# Designing a minibinder for the ATP synthase epsilon chain

The target is the ATP synthase epsilon chain from Tistrella.

Target sequence: MSGRRLHLVIATPATVVRDLDDVVSVRAEDASGGFGILPGHADFLTVLDASVIGWRRADGRAEYGVVSGGVLRVEGGCDISLAARSVVTGTDPERLKADIAAAREARDDADRKARTAEVGMQTRAVRQMVRYLRDRPEEATP

Starting binder sequence: GFRIDRALQRALEGMSPEKREVVEEIMFQLWLIAMLTNARVWFDEETDSLVLERKSGSRLRIPLN

In silico complex, binder last:
Amino acid sequence: MSGRRLHLVIATPATVVRDLDDVVSVRAEDASGGFGILPGHADFLTVLDASVIGWRRADGRAEYGVVSGGVLRVEGGCDISLAARSVVTGTDPERLKADIAAAREARDDADRKARTAEVGMQTRAVRQMVRYLRDRPEEATP
Amino acid sequence: GFRIDRALQRALEGMSPEKREVVEEIMFQLWLIAMLTNARVWFDEETDSLVLERKSGSRLRIPLN
């Protein structure tokens, strides 16, 4: 049972940052705290703030990604998708604090840009859409 | 899995850095909506628009020009 692998895809709107099929475990955090994903995990969907996602490859390598926001989904027991605003990957724990600080700044910068007049109309349209969709509950069963 | 939208990639390459950042943030927000509501999102080259299609089949369209 523990010989199965996770398929981890991490992408931004511009690029696929990681597409790995040899992952044995993932650790991430959301507003409720840290959590782990192993093969056979139940379907799961959560929003990530500026945070760290870590994974271990089958050959023992441990790697991390620091995201400035995103949504993580687990499907089919083994398929993990992370749609991220931005991602910095690494393997060096000594760089992790700097990477987290950069991700928080990227989140804060995105928030500031969303408030400026020069970005305003398109970003406001998206925010109005989000409000509209949240105020119209459409029952959806996967 | 999901796959990168190659049409959006092509469109982003033709944009100024300032417009690219705005469009990337809009696409990111649509991804959030799509994942939270089990909807689909893509870039439609024919209309130069980002499209969100709900499970009902209804569509919301954001033109980029």
């Amino acid at each position: 049972m523990s010989g199965r692998r996770l398929h981890l895809v991490i992408a931004t709107p511009a690029t696929v940052v990681r597409d790995l099929d040899d992952v044995v475990s993932v650790r991430a955090e959301d507003a409720s705290g840290g959590f782990g994903i192993l093969p056979g995990h139940a379907d799961f969907l959560t929003v990530l703030d500026a945070s760290v996602i870590g994974w271990r490859r089958a050959d023992g390598r441990a790697e991390y990604g620091v995201v400035s926001g995103g949504v993580l989904r687990v499907e089919g027991g083994c398929d993990i998708s992370l749609a991220a605003r931005s991602v910095v990957t690494g393997t060096d724990p000594e760089r992790l604090k700097a990477d987290i600080a950069a991700a928080r700044e990227a989140r804060d910068d995105a928030d500031r840009k969303a408030r400026t007049a020069e970005v305003g109309m398109q970003t406001r349209a998206v925010r109005q859409m989000v409000r509209y969709l949240r105020d119209r509950p459409e029952e959806a069963t996967p | 899995g999901f796959r990168i939208d190659r049409a959006l990639q092509r469109a982003l390459e033709g944009m100024s850095p300032e417009k690219r950042e705005v469009v990337e943030e809009i696409m990111f927000q649509l991804w959030l909506i799509a994942m939270l509501t089990n909807a689909r999102v893509w870039f439609d080259e024919e209309t130069d628009s980002l499209v969100l299609e709900r499970k009902s089949g209804s569509r919301l369209r954001i033109p980029l020009n």

Every structure and effect described here comes from a structure prediction model, and none has been measured.

1. What happens when binder leucine 64 is mutated to alanine? Leu64 sits in a loop at the end of the chain and has no steady contact with the target. Prediction: Predicted binding is weaker, so the starting design remains the parent sequence. The variant cannot be placed reliably on the target, and the contacts do not explain why.

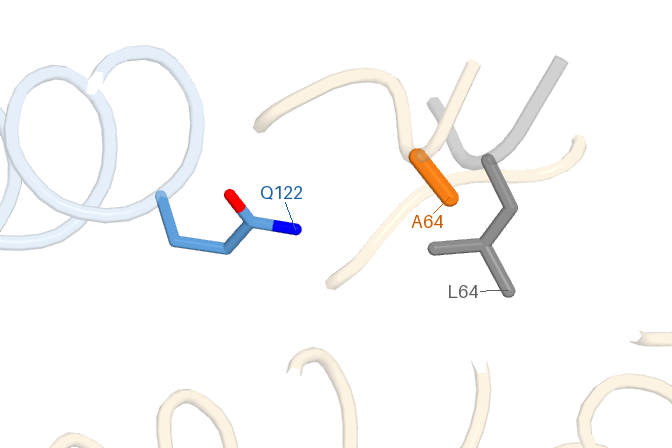
Leucine 64 to alanine, with the old side chain in gray, the new one in orange and target Gln122 in blue. Here and below, any dashes link polar atoms that lie close in one sampled model; the text follows the consensus of the predictions, so the two can differ.

2. How does the binder respond to changing tryptophan 31 to methionine? Trp31, in helix 2, rests against target Ala11, Thr12, Pro13 and Ala83. Prediction: The mutation is expected to enhance affinity greatly, and this variant becomes the parent sequence. Met31 keeps the same partners, while binder Phe28 gains target Pro13 and binder Met35 gains target Leu72 and Ser81. The binder's Phe2 and Ile4 lose some contact. A slimmer, flexible side chain may let the helix settle more closely onto this patch.

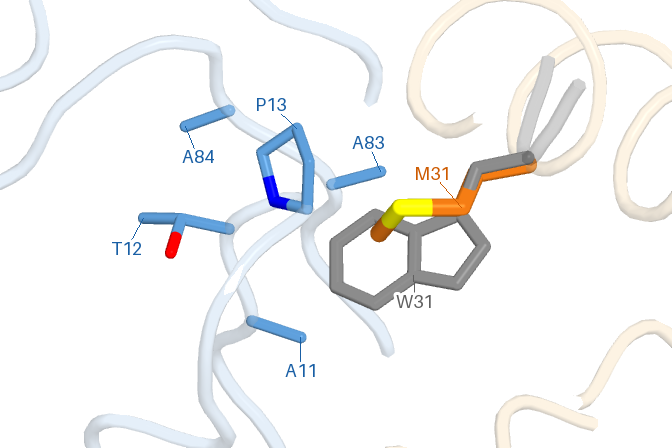
Tryptophan 31 to methionine, with target Ala11, Thr12, Pro13, Ala83 and Ala84.

3. What does isoleucine 33 to methionine do? Binder Ile33, also in helix 2, touches Val130 on a target helix. Prediction: Expected affinity is about the same, and the mutation is not kept. Met33 reaches target Met129, Tyr132 and Leu133 instead, and other contacts form nearby. Either hydrophobic side chain seems to suit this surface.

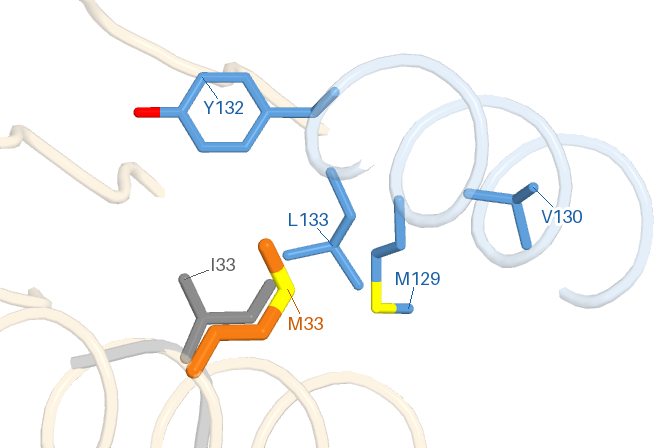
Isoleucine 33 to methionine, with target Met129, Val130, Tyr132 and Leu133.

4. What if methionine 31 to serine is paired with leucine 60 to methionine? Binder Met31 covers the target patch around Pro13 and Ala83, and binder Leu60, in strand 3, meets target Met129. Prediction: The pair is strongly disfavored by the calculation and is dropped. No dependable binding arrangement emerges. Small, polar serine may leave the patch unfilled, although the two mutations cannot be judged separately.

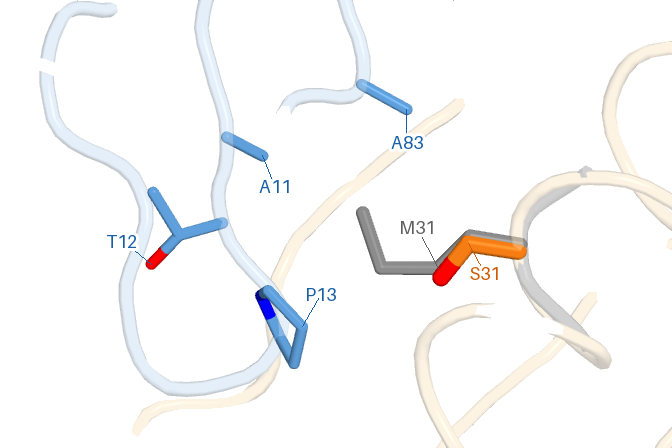
Methionine 31 to serine, overlaid on the parent's pose, with target Ala11, Thr12, Pro13 and Ala83.

5. How do isoleucine 4 to lysine and phenylalanine 28 to lysine fare together? The binder's loop residue Ile4 touches target Pro13, Ala14 and Thr15, while Phe28 in its helix 2 touches target Pro13, Gly70, Ala84 and Arg85. Prediction: Predicted binding is much weaker, and the parent sequence stands. The binder shifts, Lys4 finds no lasting partner, and Lys28 lies against target Arg85. Charge repulsion and lost hydrophobic contact could both contribute.

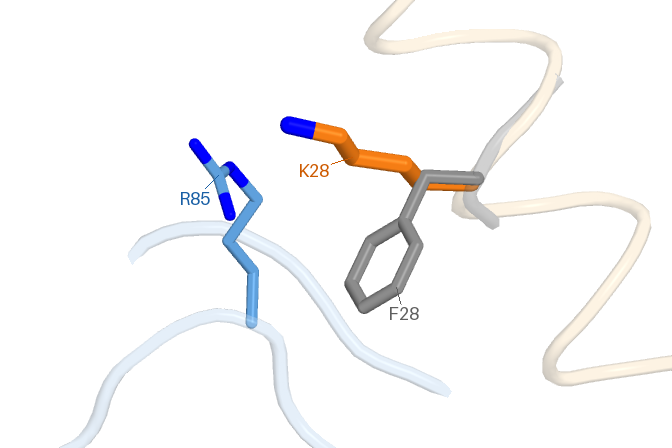
Phenylalanine 28 to lysine and target Arg85, with the old binder overlaid on the new pose.

6. What follows from mutating glutamate 24 to tryptophan? Binder Glu24, in helix 2, lies against target Pro13. Prediction: This is predicted to destabilize the complex severely and is discarded. The binder's position becomes uncertain, so no new contacts can be assigned. The bulky ring may not fit beside the target loop.

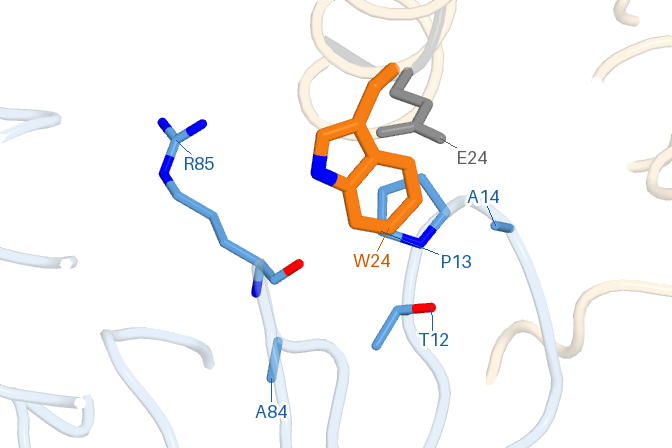
Glutamate 24 to tryptophan, overlaid on the parent's pose, with target Pro13, Arg85 and their neighbors.

7. Does arginine 59 to lysine alter the complex? Binder Arg59 is in strand 3, without a regular partner on the target. Prediction: The calculation shows little preference, and arginine stays. Lys59 also makes no steady contact, so keeping the charge at this position probably leaves the interface undisturbed.

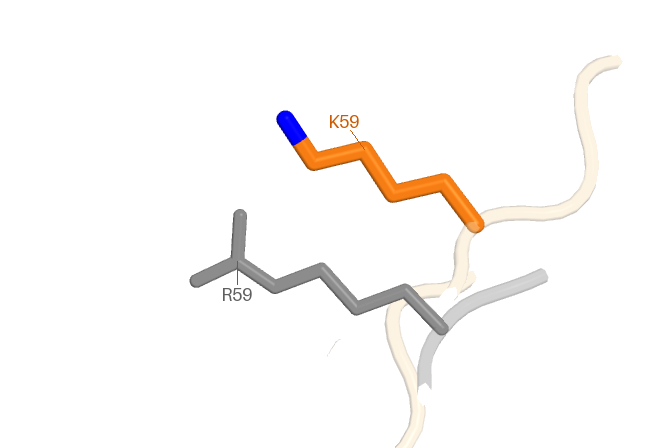
Arginine 59 to lysine, with no target residue near enough to draw.

8. What is the effect of phenylalanine 28 to leucine? The binder's ring sits among target Pro13, Gly70, Ala84 and Arg85. Prediction: The mutation is expected to reduce affinity, so Phe28 is retained. Leu28 still touches target Pro13 and Arg85 and adds Ala83, but loses Gly70 and Ala84. A broad, flat ring probably covers this surface better than a branched side chain does.

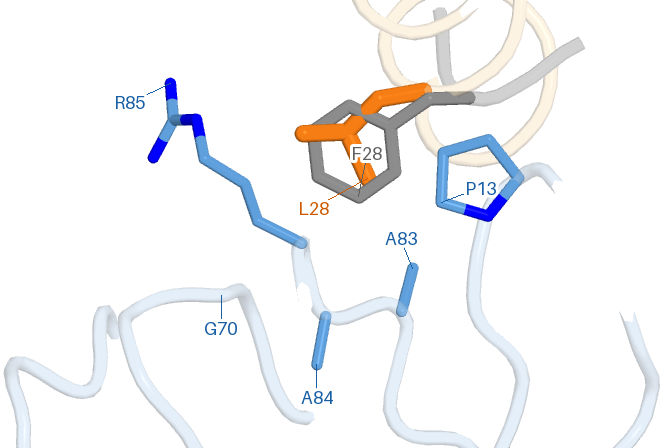
Phenylalanine 28 to leucine, with target Pro13, Gly70, Ala83, Ala84 and Arg85.

9. What comes of combining isoleucine 26 to valine with leucine 52 to serine? Binder Ile26, in helix 2, contacts target Val126, whereas binder Leu52, in strand 2, has no consistent target contact. Prediction: Computed binding is far weaker, and neither mutation is kept. Val26 only grazes target Gln122, and Ser52 gains no partner. The shorter valine may lose useful packing, or serine may loosen the binder's own fold.

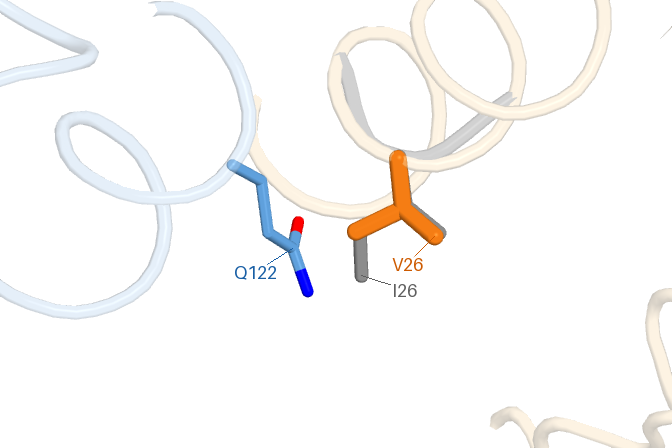
Isoleucine 26 to valine and target Gln122, with the old binder overlaid on the new pose.

10. What about asparagine 38 to histidine together with serine 58 to tyrosine? The binder's loop residue Asn38 hydrogen bonds to target Arg73, and Ser58 in its strand 3 hydrogen bonds to target Glu138. Prediction: The calculation favors this variant, which becomes the parent sequence. His38 lightly brushes target Arg73 and Glu75, while Tyr58 lies against target Tyr132 and Arg136. Binder Ile33 and Leu52 also reach target Tyr132. Added packing there may explain the gain, but neither mutation can be credited alone.

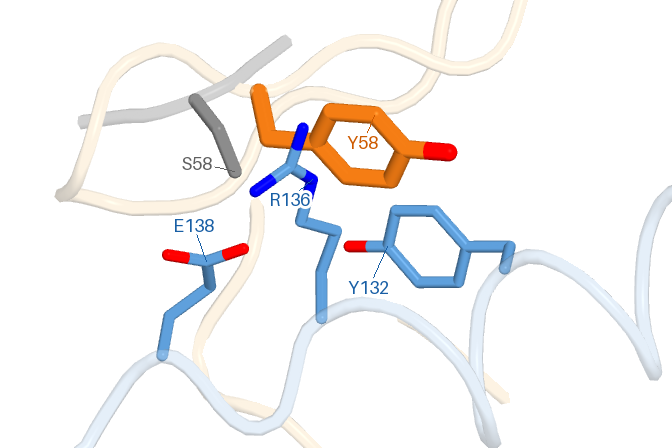
Serine 58 to tyrosine, with target Tyr132, Arg136 and Glu138.

11. What happens with leucine 32 to aspartate plus histidine 38 to asparagine? Binder Leu32, in helix 2, rests on Val71 of a target strand, and binder His38 skims target Arg73 and Glu75. Prediction: Affinity is expected to fall sharply, leaving the parent sequence in place. The model finds no trustworthy placement. Since earlier parents accommodate Asn38, the likelier cause is aspartate's charge against a hydrophobic valine, though this variant does not isolate it.

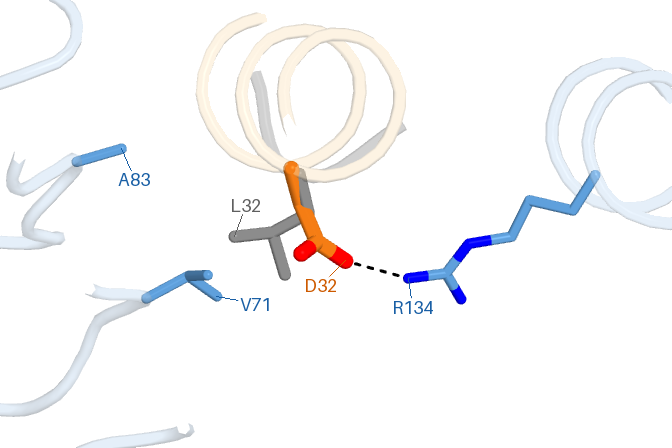
Leucine 32 to aspartate, with target Val71, Ala83 and Arg134.

12. How does the complex respond to glutamine 9 to serine and leucine 36 to tryptophan? Binder Gln9, in helix 1, hydrogen bonds to the target's Thr15 and Ala14 backbone. Binder Leu36, in helix 2, just reaches target Leu45. Prediction: The pair is predicted to destabilize the complex and is set aside. Ser9 keeps only the backbone bond. Trp36 meets target Leu45 more fully, but the binder shifts and helix 2 loses contacts with target Met129. These losses may outweigh the extra packing.

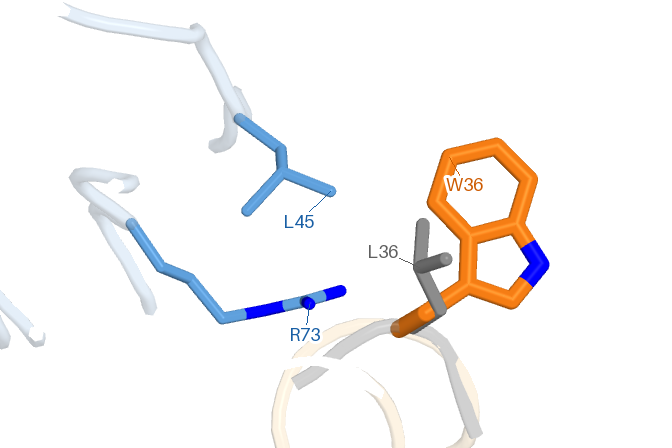
Leucine 36 to tryptophan, with target Leu45 and Arg73.

13. What does a charge reversal, arginine 54 to aspartate, do? Binder Arg54, in strand 2, lies against target Tyr132 and Arg136, hydrogen bonding to the former and to the latter's backbone. Prediction: Modelled binding is essentially unchanged, and Arg54 stays. Asp54 forms a salt bridge with target Arg136, which may roughly repay the interactions given up.

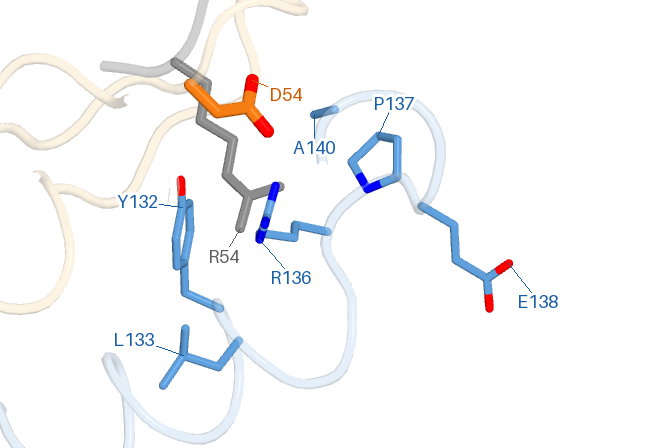
Arginine 54 to aspartate, with target Tyr132, Arg136 and nearby residues.

14. How does leucine 8 to tyrosine fare? Binder Leu8, in helix 1, makes only glancing contact with target Pro13. Prediction: Predicted binding is stronger, and Tyr8 joins the parent sequence. It hydrogen bonds to the backbone of target Pro13. Binder Met35 gains target Ala83, while binder Ile4 and Leu60 give up some contacts. The benefit plausibly comes from tyrosine's hydroxyl, which offers a bond that leucine's side chain cannot make.

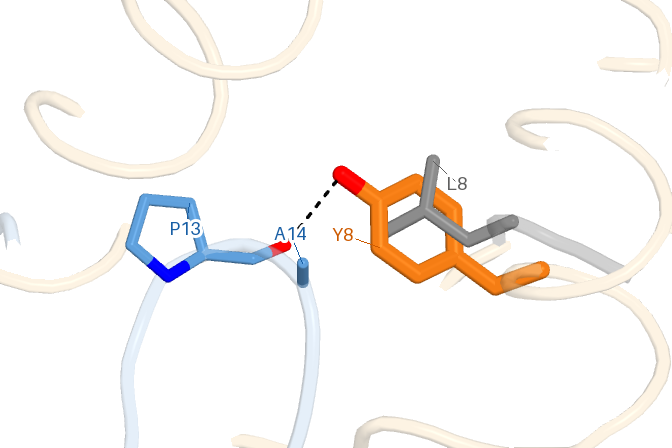
Leucine 8 to tyrosine, with target Pro13 and Ala14.

15. What results from histidine 38 to isoleucine? In the current parent sequence, binder His38 both leans on target Arg73 and hydrogen bonds to it. Prediction: The calculation heavily disfavors the mutation, so His38 remains. The variant has no reliable bound position. Histidine and asparagine can each hydrogen bond to arginine, whereas isoleucine's side chain cannot, suggesting that this loop position needs a polar group.

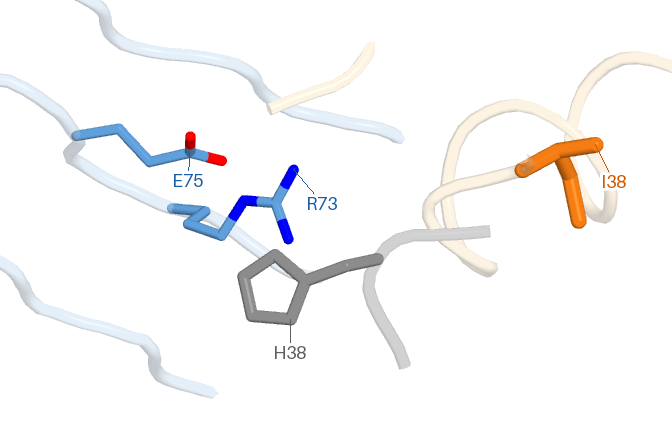
Histidine 38 to isoleucine, overlaid on the parent's pose, with target Arg73 and Glu75.

16. What if methionine 31 to tryptophan restores the starting residue? Binder Met31 still touches target Ala11, Thr12, Pro13 and Ala83. Prediction: The reversal is expected to reduce affinity greatly and is not adopted. This time the tryptophan-bearing binder cannot be positioned with confidence. The outcome agrees with variant 2 and supports the idea that the ring is too bulky here.

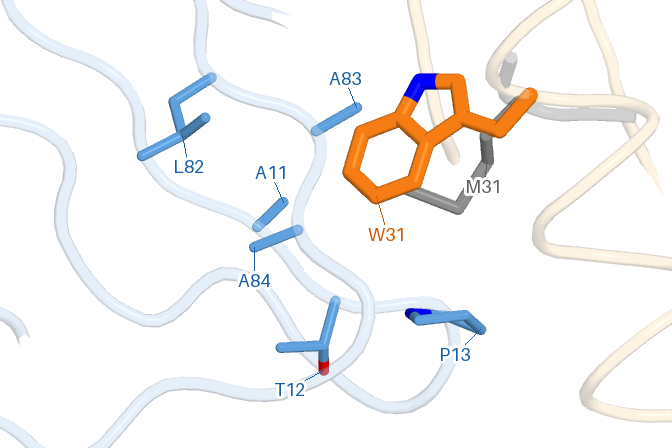
Methionine 31 to tryptophan, with target Ala11 to Pro13 and Leu82 to Ala84.

17. What do leucine 30 to phenylalanine and arginine 54 to tyrosine do together? Binder Leu30, in helix 2, touches target Met129, and binder Arg54 touches target Arg136. Prediction: The computed stability of the complex is about the same, and the parent sequence is retained. The binder shifts, neither new ring holds a steady target contact, and binder Ile33 loses target Met129. The contacts do not explain why these losses cost so little.

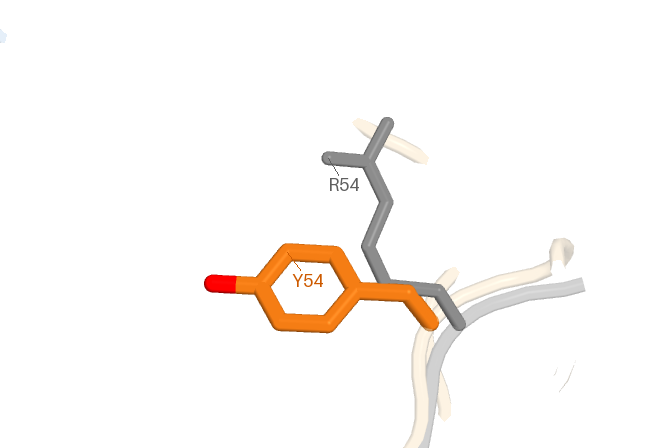
Arginine 54 to tyrosine, with the old binder overlaid on the new pose and no target residue close enough to draw.

The best design overall is variant 14, which carries leucine 8 to tyrosine, tryptophan 31 to methionine, asparagine 38 to histidine and serine 58 to tyrosine. Its interface is modelled with confidence, and its predicted binding is much stronger than that of the starting design.

Final binder sequence: GFRIDRAYQRALEGMSPEKREVVEEIMFQLMLIAMLTHARVWFDEETDSLVLERKSGYRLRIPLN

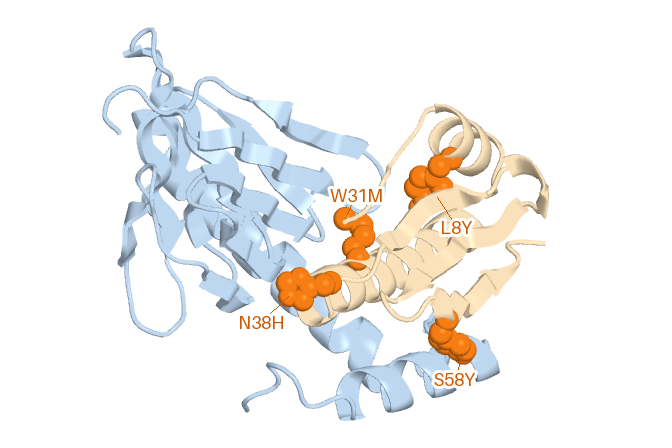
The final complex, with the target in pale blue, the binder in pale orange and the mutated side chains as orange spheres.

The predictions favor a binder whose helix 2 presents well-fitted hydrophobic side chains. These include an aromatic Phe28 against target Pro13, Ala84 and Arg85, a flexible Met31 over target Ala11 to Pro13 and Ala83, and Leu32 on target Val71. Binder position 33 accepts isoleucine or methionine against the target helix. Binder Met35 spans the target strands, and binder Glu21 and Glu25 form salt bridges with target Lys113 and Arg85, though no variant tests these positions.

Around that core, the calculation favors hydrogen bonding from binder Tyr8, and possibly Gln9, to the target's Pro13 to Thr15 segment, along with a polar residue at binder position 38 facing target Arg73. The role of binder Tyr58 is less certain, since it arrives with His38 and has no steady target contact in the final model. Binder positions 54 and 59 tolerate the substitutions tried.

In the binder, the predictions argue against tryptophan at 24 or 31, leucine at 28, isoleucine at 38 and alanine at 64. Paired mutations add more tentative warnings against serine at 31 or 52, a shorter side chain at 26, a positive charge beside target Arg85 and a negative charge against target Val71.